Reading a nanobody interface, one edit at a time

Target, PTS sugar transporter subunit IIB from Gammaproteobacteria: MNKILLVCAAGMSTSMLMKRMKDYACSIGHESVIEAHGVDVLKDVIAKYDVVLVAPQIRFKLAEIQKLAEMHGKKSDAINPLQYGAMNGEKVYQQAIDLISSK
Starting binder, a nanobody: QVQLQESGGGLVQAGGSLRLSCAASGNIYRIIYSGWYRQAPGKEREFVAGIFDNGRTFYADSVKGRFTISRDNAKNTVYLQMNSLKPEDTAVYYCAVDVADEDDPEEPYEYWGQGTQVTVSS

Folding the sequences together gives this model.
């Protein structure tokens, strides 16, 4: 089971992207948990997840988020803004899986 | 190789309106995402509004219904129409864009503007 955290700005809806990521995971036989949280609670929840993806709208916090993730032994990166804007659940899901599998 | 120029800031009374512009120039193949951000003194920078190249828009809850993001692709310019301004909207406003390179179109690069001051008096 892959546990994927999306970090987004407060008040941002990511439900359509998450739905498309979940649909893709199901289509390839993966059991995955995909959840979204704001930056302000990240420290409290990050341990529950295998990988952290940062929405483009808050990419200015990426270095801060990556430092926290590294402290917990978690991989993280900003979501590719091309794929985020297109709501490309497959490509965003694959970005998360590639990060989990990296070194 | 890409420069951003914000304009349109200034002093306005509460309830008033301003329109911010962010013009991108330089070697521009394709703008994927444009966003407006703001930072008040002593506070962290925050997201205000964003627009993707397919026209999808996003707004912070604090500005929904009052601010409108739009763009003019021919001019490589993004706008923020700010209506019903409140003193708490006072901040330096920054634009940021993701620009795709023709040689690597799936890996856009982020550029930031220098910021423009918006001051809303009560």
């Amino acid at each position: 089971m892959n546990k994927i955290l999306l970090v987004c700005a407060a008040g941002m809806s990511t439900s359509m992207l998450m739905k498309r990521m979940k649909d893709y995971a199901c289509s390839i036989g993966h059991e995955s948990v995909i959840e979204a949280h704001g930056v302000d609670v990240l420290k409290d929840v990050i341990a529950k997840y295998d990988v952290v993806l940062v929405a483009p709208q808050i990419r200015f916090k990426l270095a801060e988020i990556q430092k926290l993730a590294e402290m917990h032994g978690k991989k993280s990166d900003a979501i590719n803004p091309l794929q985020y804007g297109a709501m490309n659940g497959e490509k965003v899901y694959q970005q998360a899986i590639d990060l989990i599998s990296s070194k | 190789q890409v420069q951003l120029q914000e304009s349109g800031g200034g002093l306005v009374q509460a309830g008033g309106s301003l329109r911010l512009s962010c013009a991108a120039s330089g070697n521009i193949y394709r703008i994927i995402y444009s966003g407006w951000y703001r930072q008040a003194p002593g506070k962290e920078r925050e997201f205000v509004a964003g627009i993707f190249d397919n026209g999808r828009t996003f707004y912070a809850d604090s500005v929904k219904g009052r601010f409108t993001i739009s763009r003019d692709n021919a001019k490589n310019t993004v706008y923020l129409q700010m209506n019903s301004l409140k003193p708490e909207d006072t901040a330096v406003y920054y634009c940021a864009v993701d620009v795709a390179d023709e040689d690597d179109p799936e890996e856009p690069y982020e550029y930031w503007g220098q910021g423009t001051q918006v001051t809303v008096s009560s």

The target belongs to a bacterial system that imports sugars and phosphorylates them on the way in. The structures and binding outcomes described here all come from computation; none has been measured in a laboratory. Residues are numbered sequentially along each chain.

The nanobody sits on a patch of the target built from the loop residues A9, G11, M12, P56, Q57 and N80, the helix residues R59, F60, K61, P81, L82, Y84 and G85, and M87. Much of this patch is greasy, with positive charge at R59 and K61. In the starting design, binder residues I32 and Y33 (CDR1) lie against P81, L82 and Q57. From CDR2, F52 covers P81, Y84 and G85, F58 covers M12 and Y84, and the side chains of N54 and R56 hydrogen-bond to the backbone of G85. From CDR3, D98 and E110 form salt bridges with R59. The framework adds Y37, F47 and W112 against Q57, F60 and their neighbours, plus a salt bridge from E44 to K61. This design is the first reference.

Q: Judge the mutant with Y to L at position 33 and R to Q at position 56: does binding to the target drop?
A: Yes, it is predicted to drop. In CDR1, Y33 rests on the target's Q57, while L33 shifts to P56. In CDR2, R56 hydrogen-bonds to the backbone of G85 and covers M87; Q56 only grazes both. The shorter, uncharged side chain probably reaches less well, but the two edits are not separated. The reference stays.

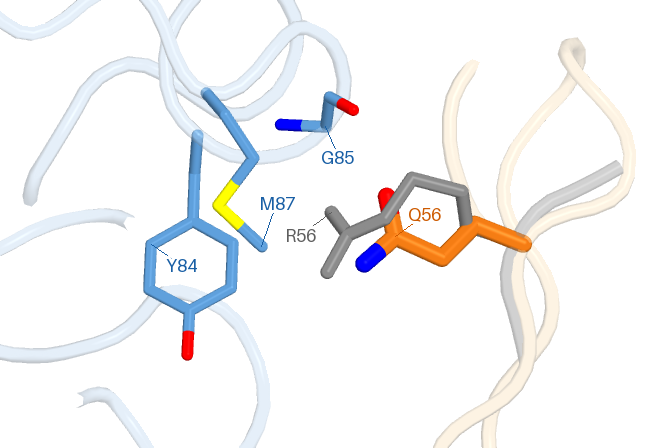
Close-up of R to Q at position 56, old side chain gray, new one orange, with target residues Y84, G85 and M87 in blue. In every panel, a dashed line is a polar contact in that particular model; some don't hold up in repeat predictions, and the text doesn't count them.

Q: How is the thermodynamic favourability of binding affected by Y to F at position 59?
A: It is predicted to be essentially unaffected. This CDR2 residue has no lasting contact with the target as Y or as F. The edit removes only a hydroxyl, and at a position outside the contact surface that plausibly costs nothing. The reference stays.

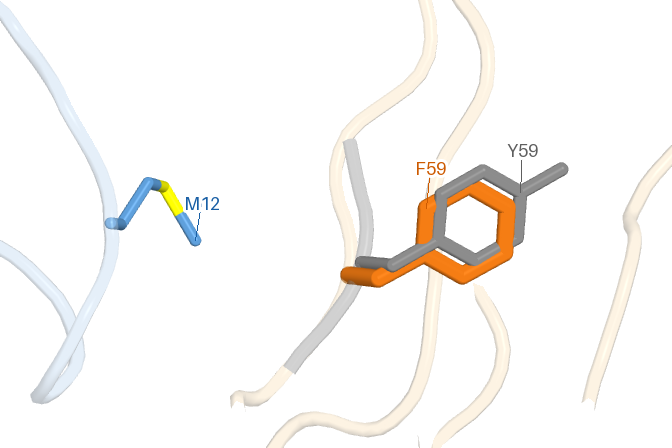
Close-up of Y to F at position 59, with target residue M12.

Q: Can the V to E mutant at position 97 out-bind the reference?
A: No, the prediction is roughly a tie. V97 is in CDR3 but makes no lasting contact, and neither does E97. A negative charge might be expected to help near the target's R59, yet no contact forms, so there is little for it to gain. The reference stays.

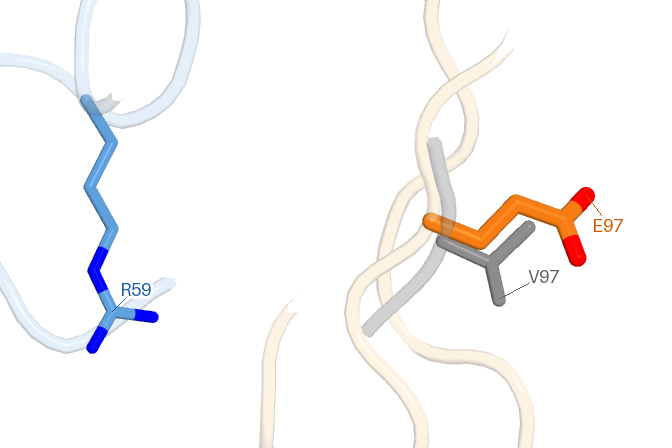
Close-up of V to E at position 97, with target residue R59.

Q: Judge the I to T mutant at position 32: does binding to the target drop?
A: Yes, by a large margin in the prediction. I32, in CDR1, lies against the target's P81 and L82. With T32 the model gives no complex it can trust, so new contacts cannot be read. T is smaller and more polar, a likely poor match for that greasy pair. The reference stays.

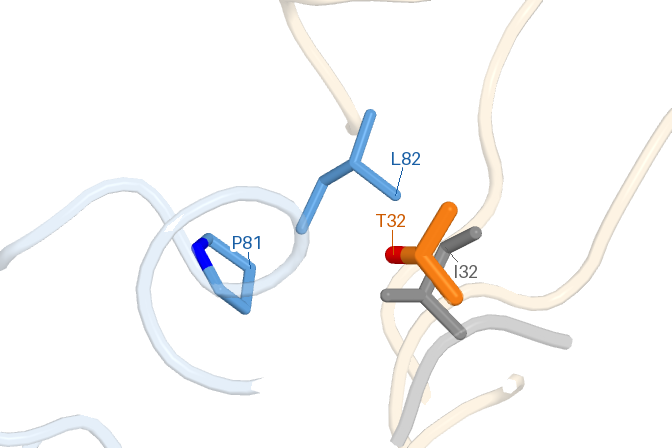
Close-up of I to T at position 32, with target residues P81 and L82.

Q: How is the thermodynamic favourability of binding affected by Y to V at position 33 together with A to T at position 96?
A: It is predicted to go down sharply, and the modelled pose is unreliable. Y33 normally covers the target's Q57; A96, in CDR3, has no lasting contact. Losing the broad aromatic side chain at 33 is a plausible cause, though T96 could also contribute. The reference stays.

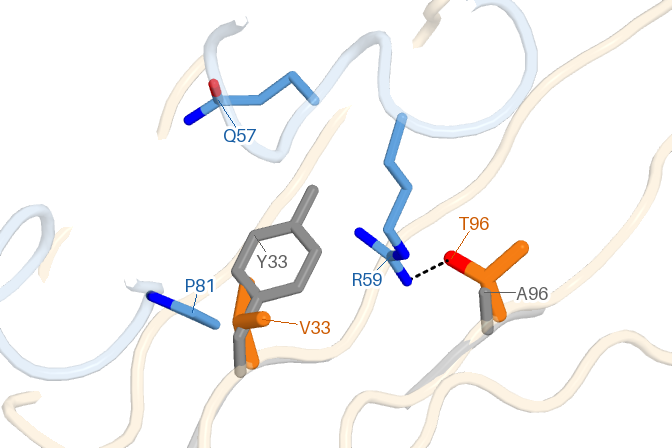
Close-up of Y to V at position 33 and A to T at position 96, with target residues Q57, R59 and P81.

Q: Can the mutant with Y to P at position 33 and A to S at position 96 out-bind the reference?
A: No, it is predicted to fall far short, again without a dependable pose. P33 cannot offer the aromatic surface that Y33 lays on Q57, and proline also restricts the backbone of the loop. Either could matter, and the part played by S96 is unknown. The reference stays.

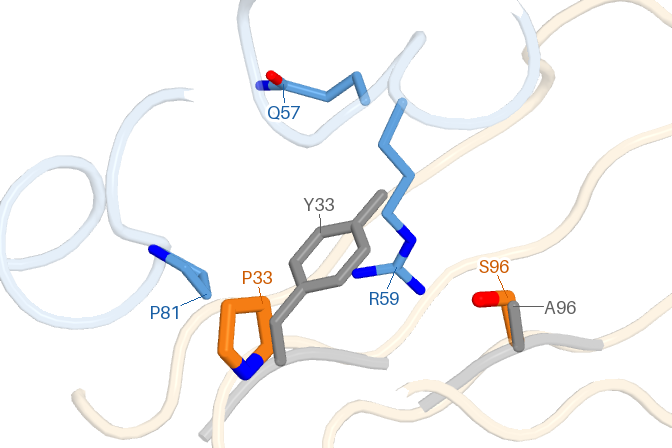
Close-up of Y to P at position 33 and A to S at position 96, laid onto the earlier design's pose, with target residues Q57, R59 and P81.

Q: Judge the mutant with F to L at position 52 and D to V at position 53: does binding to the target drop?
A: Yes, heavily, according to the model, which finds no trustworthy pose. In CDR2, F52 covers the target's P81, Y84 and G85, while its neighbour D53 only brushes L82. L is greasy but lacks the flat ring, which may be what this spot misses. The pair is untangled by nothing here. The reference stays.

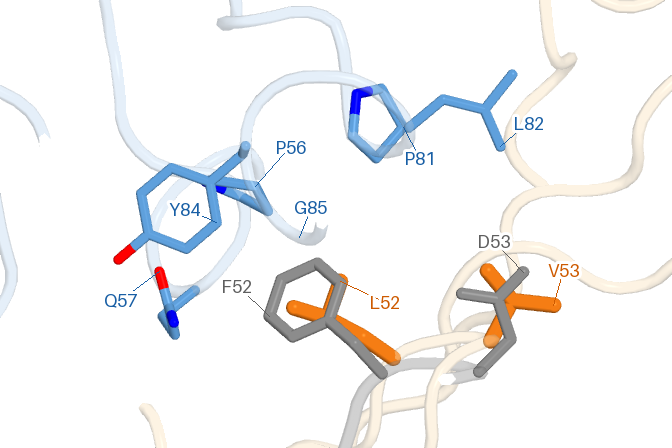
Close-up of F to L at position 52 and D to V at position 53, with target residues P56, Q57, P81, L82, Y84 and G85.

Q: How is the thermodynamic favourability of binding affected by F to Y at position 52 together with F to D at position 58?
A: It is predicted to go down a long way, with the pose lost. Both residues are CDR2 anchors: F52 on P81, Y84 and G85, F58 on M12 and Y84. Putting a charged D against M12 and Y84 is the likelier harm, but the mutant cannot prove it. The reference stays.

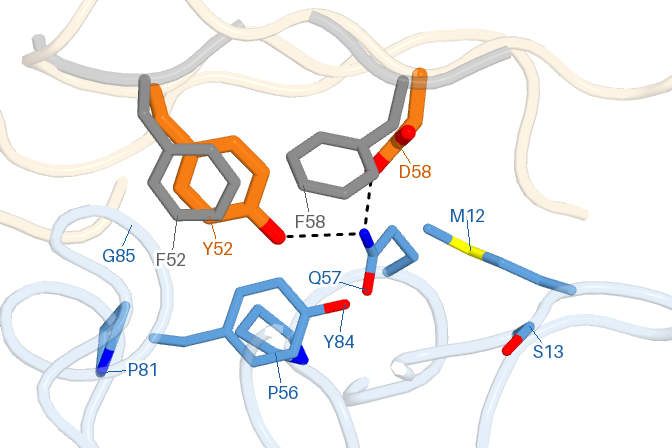
Close-up of F to Y at position 52 and F to D at position 58, with target residues M12, S13, P56, Q57, P81, Y84 and G85.

Q: Can the N to L mutant at position 54 out-bind the reference?
A: No, it comes out about level in the prediction. N54, in CDR2, loses its side-chain hydrogen bond to the backbone of G85, and L54 instead rests on the target's A86. F47 of the binder also lets go of A9. The new greasy contact may roughly pay for what is lost. The reference stays.

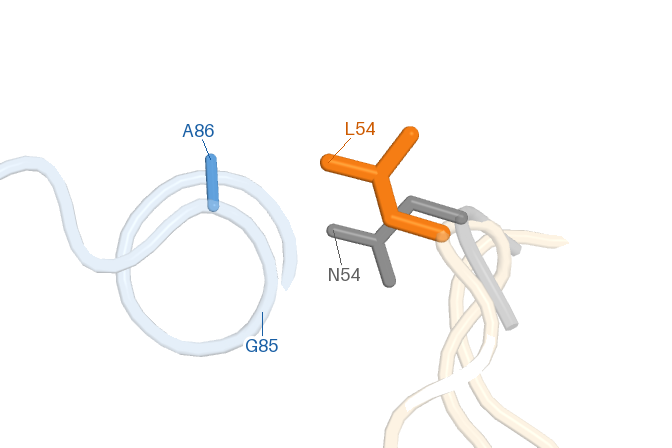
Close-up of N to L at position 54, with target residues G85 and A86.

Q: Judge the mutant with N to Y at position 54 and F to L at position 58: does binding to the target drop?
A: Yes, the predicted drop is large, and no pose can be relied on. The hydrogen bond from N54 to the backbone of G85 and the cover F58 gives M12 and Y84 are both put at risk. Y54 is much bulkier and L58 has no ring; which one does the damage is open. The reference stays.

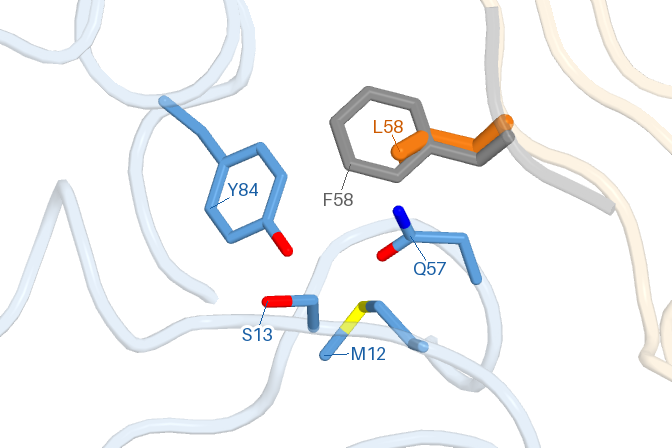
Close-up of F to L at position 58, with target residues M12, S13, Q57 and Y84.

Q: How is the thermodynamic favourability of binding affected by E to Y at position 110?
A: It is predicted to go up. In CDR3, E110 forms a salt bridge with the target's R59; Y110 gives that up but still lies against R59. The backbone hydrogen bond from the binder's E106 to N80 also disappears. On contacts alone this looks like a loss, so they do not explain the gain. The mutant becomes the new reference, with Y110.

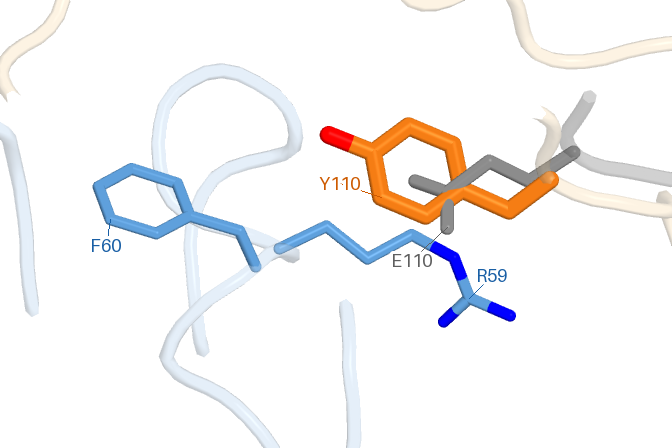
Close-up of E to Y at position 110, with target residues R59 and F60.

Q: Can the mutant with I to V at position 32 and D to L at position 53 out-bind the reference?
A: No, it is predicted to tie, more or less. V32 keeps the contact with P81 and L82, and L53 grazes L82 just as D53 does. V is slightly smaller than I but still greasy, which probably suits that pair well enough. The reference stays, with I32 and D53.

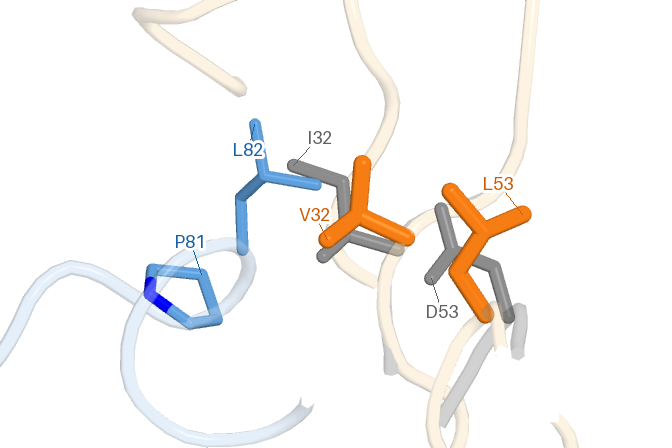
Close-up of I to V at position 32 and D to L at position 53, with target residues P81 and L82.

Q: Judge the F to W mutant at position 52: does binding to the target drop?
A: Yes, it is predicted to drop severely. In this reference F52 touches P56, P81, Y84 and G85. W52 keeps P56, Y84 and G85, adds Q57 and hydrogen-bonds to the backbone of P81. The contact list looks no poorer, so it does not account for the fall; W's extra bulk may be hard to fit. The reference stays.

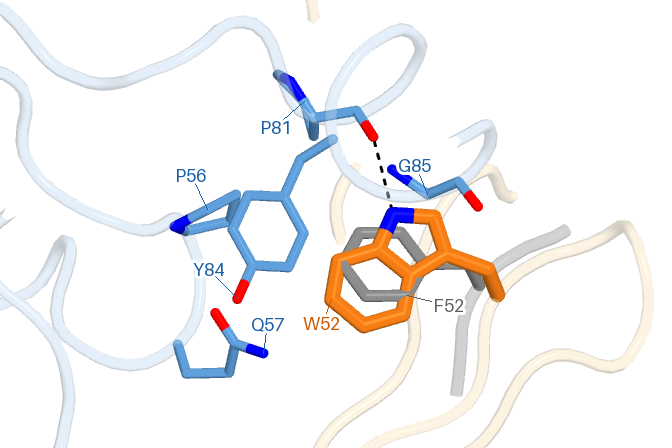
Close-up of F to W at position 52, with target residues P56, Q57, P81, Y84 and G85.

Q: How is the thermodynamic favourability of binding affected by F to Y at position 52 together with Y to F at position 110?
A: It is predicted to go down. Y52 swaps contact with P56 for Q57 and keeps P81, Y84 and G85; F110 still rests on R59. Only a hydroxyl moves at each position, so the change is small, and the contacts do not show which edit hurts. The reference stays.

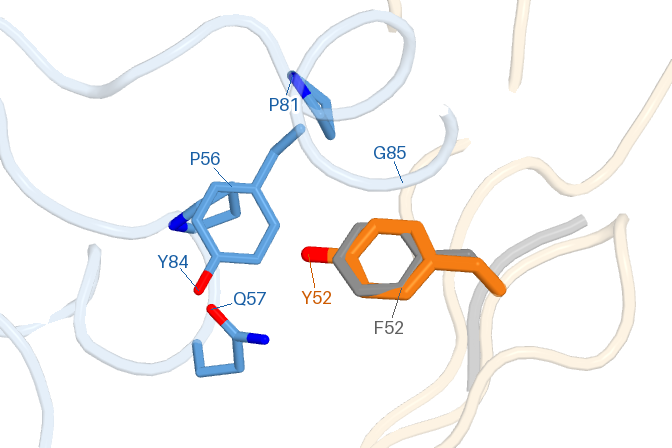
Close-up of F to Y at position 52, with target residues P56, Q57, P81, Y84 and G85.

Q: Can the mutant with N to S at position 54 and D to T at position 98 out-bind the reference?
A: No, the model puts them about even. S54 keeps the side-chain hydrogen bond to the backbone of G85. In CDR3, D98 has a salt bridge with R59 and lies on P81, whereas T98 merely grazes P81. Losing that salt bridge seems to cost little, at least in this pairing. The reference stays.

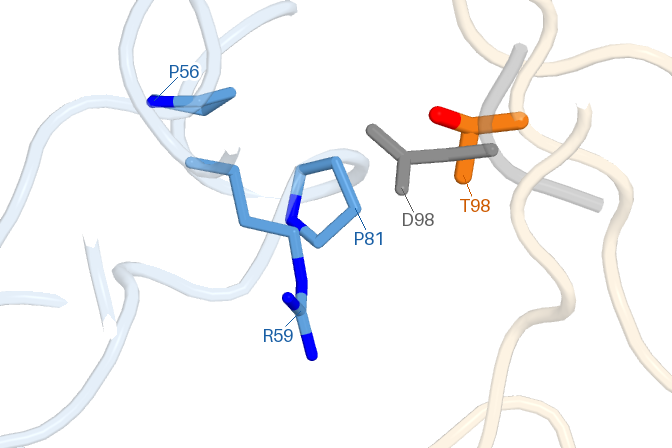
Close-up of D to T at position 98, with target residues P56, R59 and P81.

Q: Judge the mutant with D to L at position 53 and D to H at position 98: does binding to the target drop?
A: No, it is predicted to climb. H98 gives up the salt bridge with R59 and the contact with P81, and instead lies against P56 and R59. Y110 gains a hydrogen bond to R59. L53 still only brushes L82. The aromatic ring of H98 may suit this surface, but the edits came together. The mutant becomes the new reference, with L53 and H98.

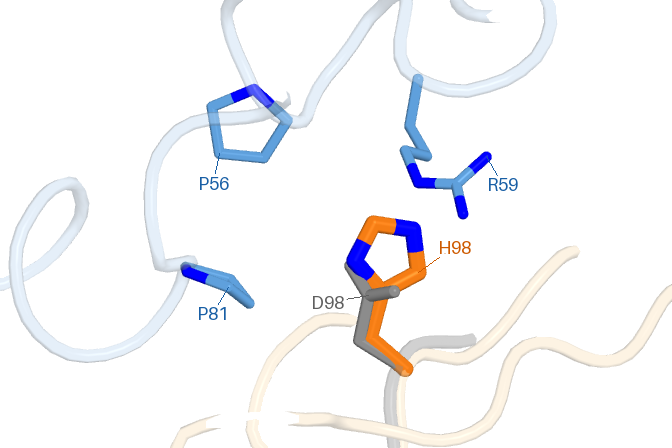
Close-up of D to H at position 98, with target residues P56, R59 and P81.

Q: How is the thermodynamic favourability of binding affected by L to I at position 53 together with Y to E at position 110?
A: It is predicted to go up again. I53 grazes L82 as L53 does. E110 loses Y110's hydrogen bond to R59 but still rests on that residue. With H at 98, E110 no longer shares R59 with a second acid, which may help; the contacts do not settle it. The mutant becomes the new reference, with I53 and E110.

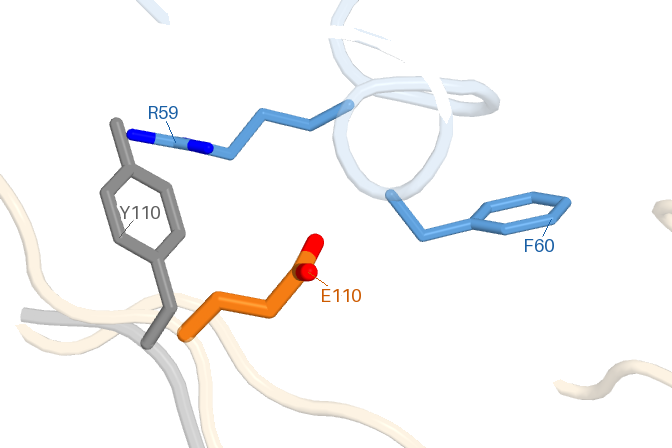
Close-up of Y to E at position 110, with target residues R59 and F60.

Q: Can the mutant with R to F at position 56 and H to D at position 98 out-bind the reference?
A: No, it is predicted to fall far short. F56 stays on M87 but loses R56's side-chain hydrogen bond to the backbone of G85. D98 regains its salt bridge with R59 and its contact with P81. Elsewhere, the binder's K64 bonds to the backbone of G11 and the backbone of E106 to N80, while the binder's E44 sits near the target's like-charged E64. The loss at 56 is a plausible cause, not an isolated one. The reference stays.

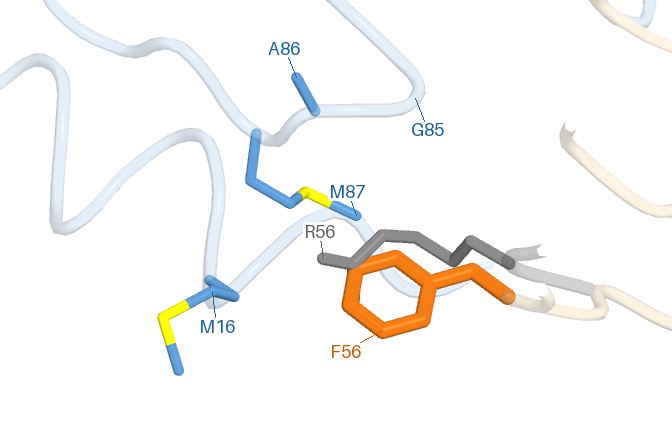
Close-up of R to F at position 56, with target residues M16, G85, A86 and M87.

The best design overall is therefore the one with I53, H98 and E110, predicted to bind far better than the start. It differs from the starting design only by D to I at position 53 and D to H at position 98.

Final binder: QVQLQESGGGLVQAGGSLRLSCAASGNIYRIIYSGWYRQAPGKEREFVAGIFINGRTFYADSVKGRFTISRDNAKNTVYLQMNSLKPEDTAVYYCAVHVADEDDPEEPYEYWGQGTQVTVSS

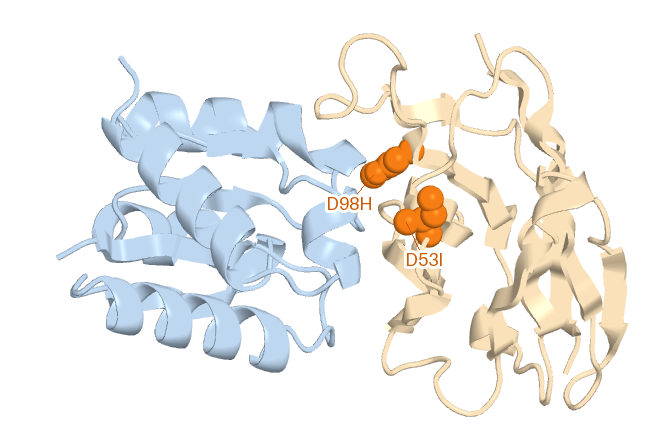
The whole final complex, target pale blue and binder pale orange, with the side chains that differ from the start as orange spheres.

What does this target want from a binder? The predictions favor a greasy side chain at 32 against P81 and L82: I or V, not T. They favor F at 52, over P81, Y84 and G85; W alone is much worse, and L and Y also lose, though in company with other edits. Keeping Y at 33 and F at 58 looks wise, since every replacement tried there loses, again always in pairs. R at 56, reaching both G85 and M87, has the same kind of support.

Position 54 is more forgiving: N and L come out level, as does S in a pair, while bulky Y appears only in a mutant that fails. Facing R59, a salt bridge is no guarantee of a better prediction. H at 98 is in the best design, and 110 accepts Y or E depending on its surroundings. At 53, I or L is tolerated, but its own benefit is unproven. Positions 59 and 97 offer little leverage. The framework contacts from Y37, E44, F47 and W112 were never varied, so the safest course is to leave them alone. What to avoid is polar or charged groups against the greasy patch, and trading away the ring at 52.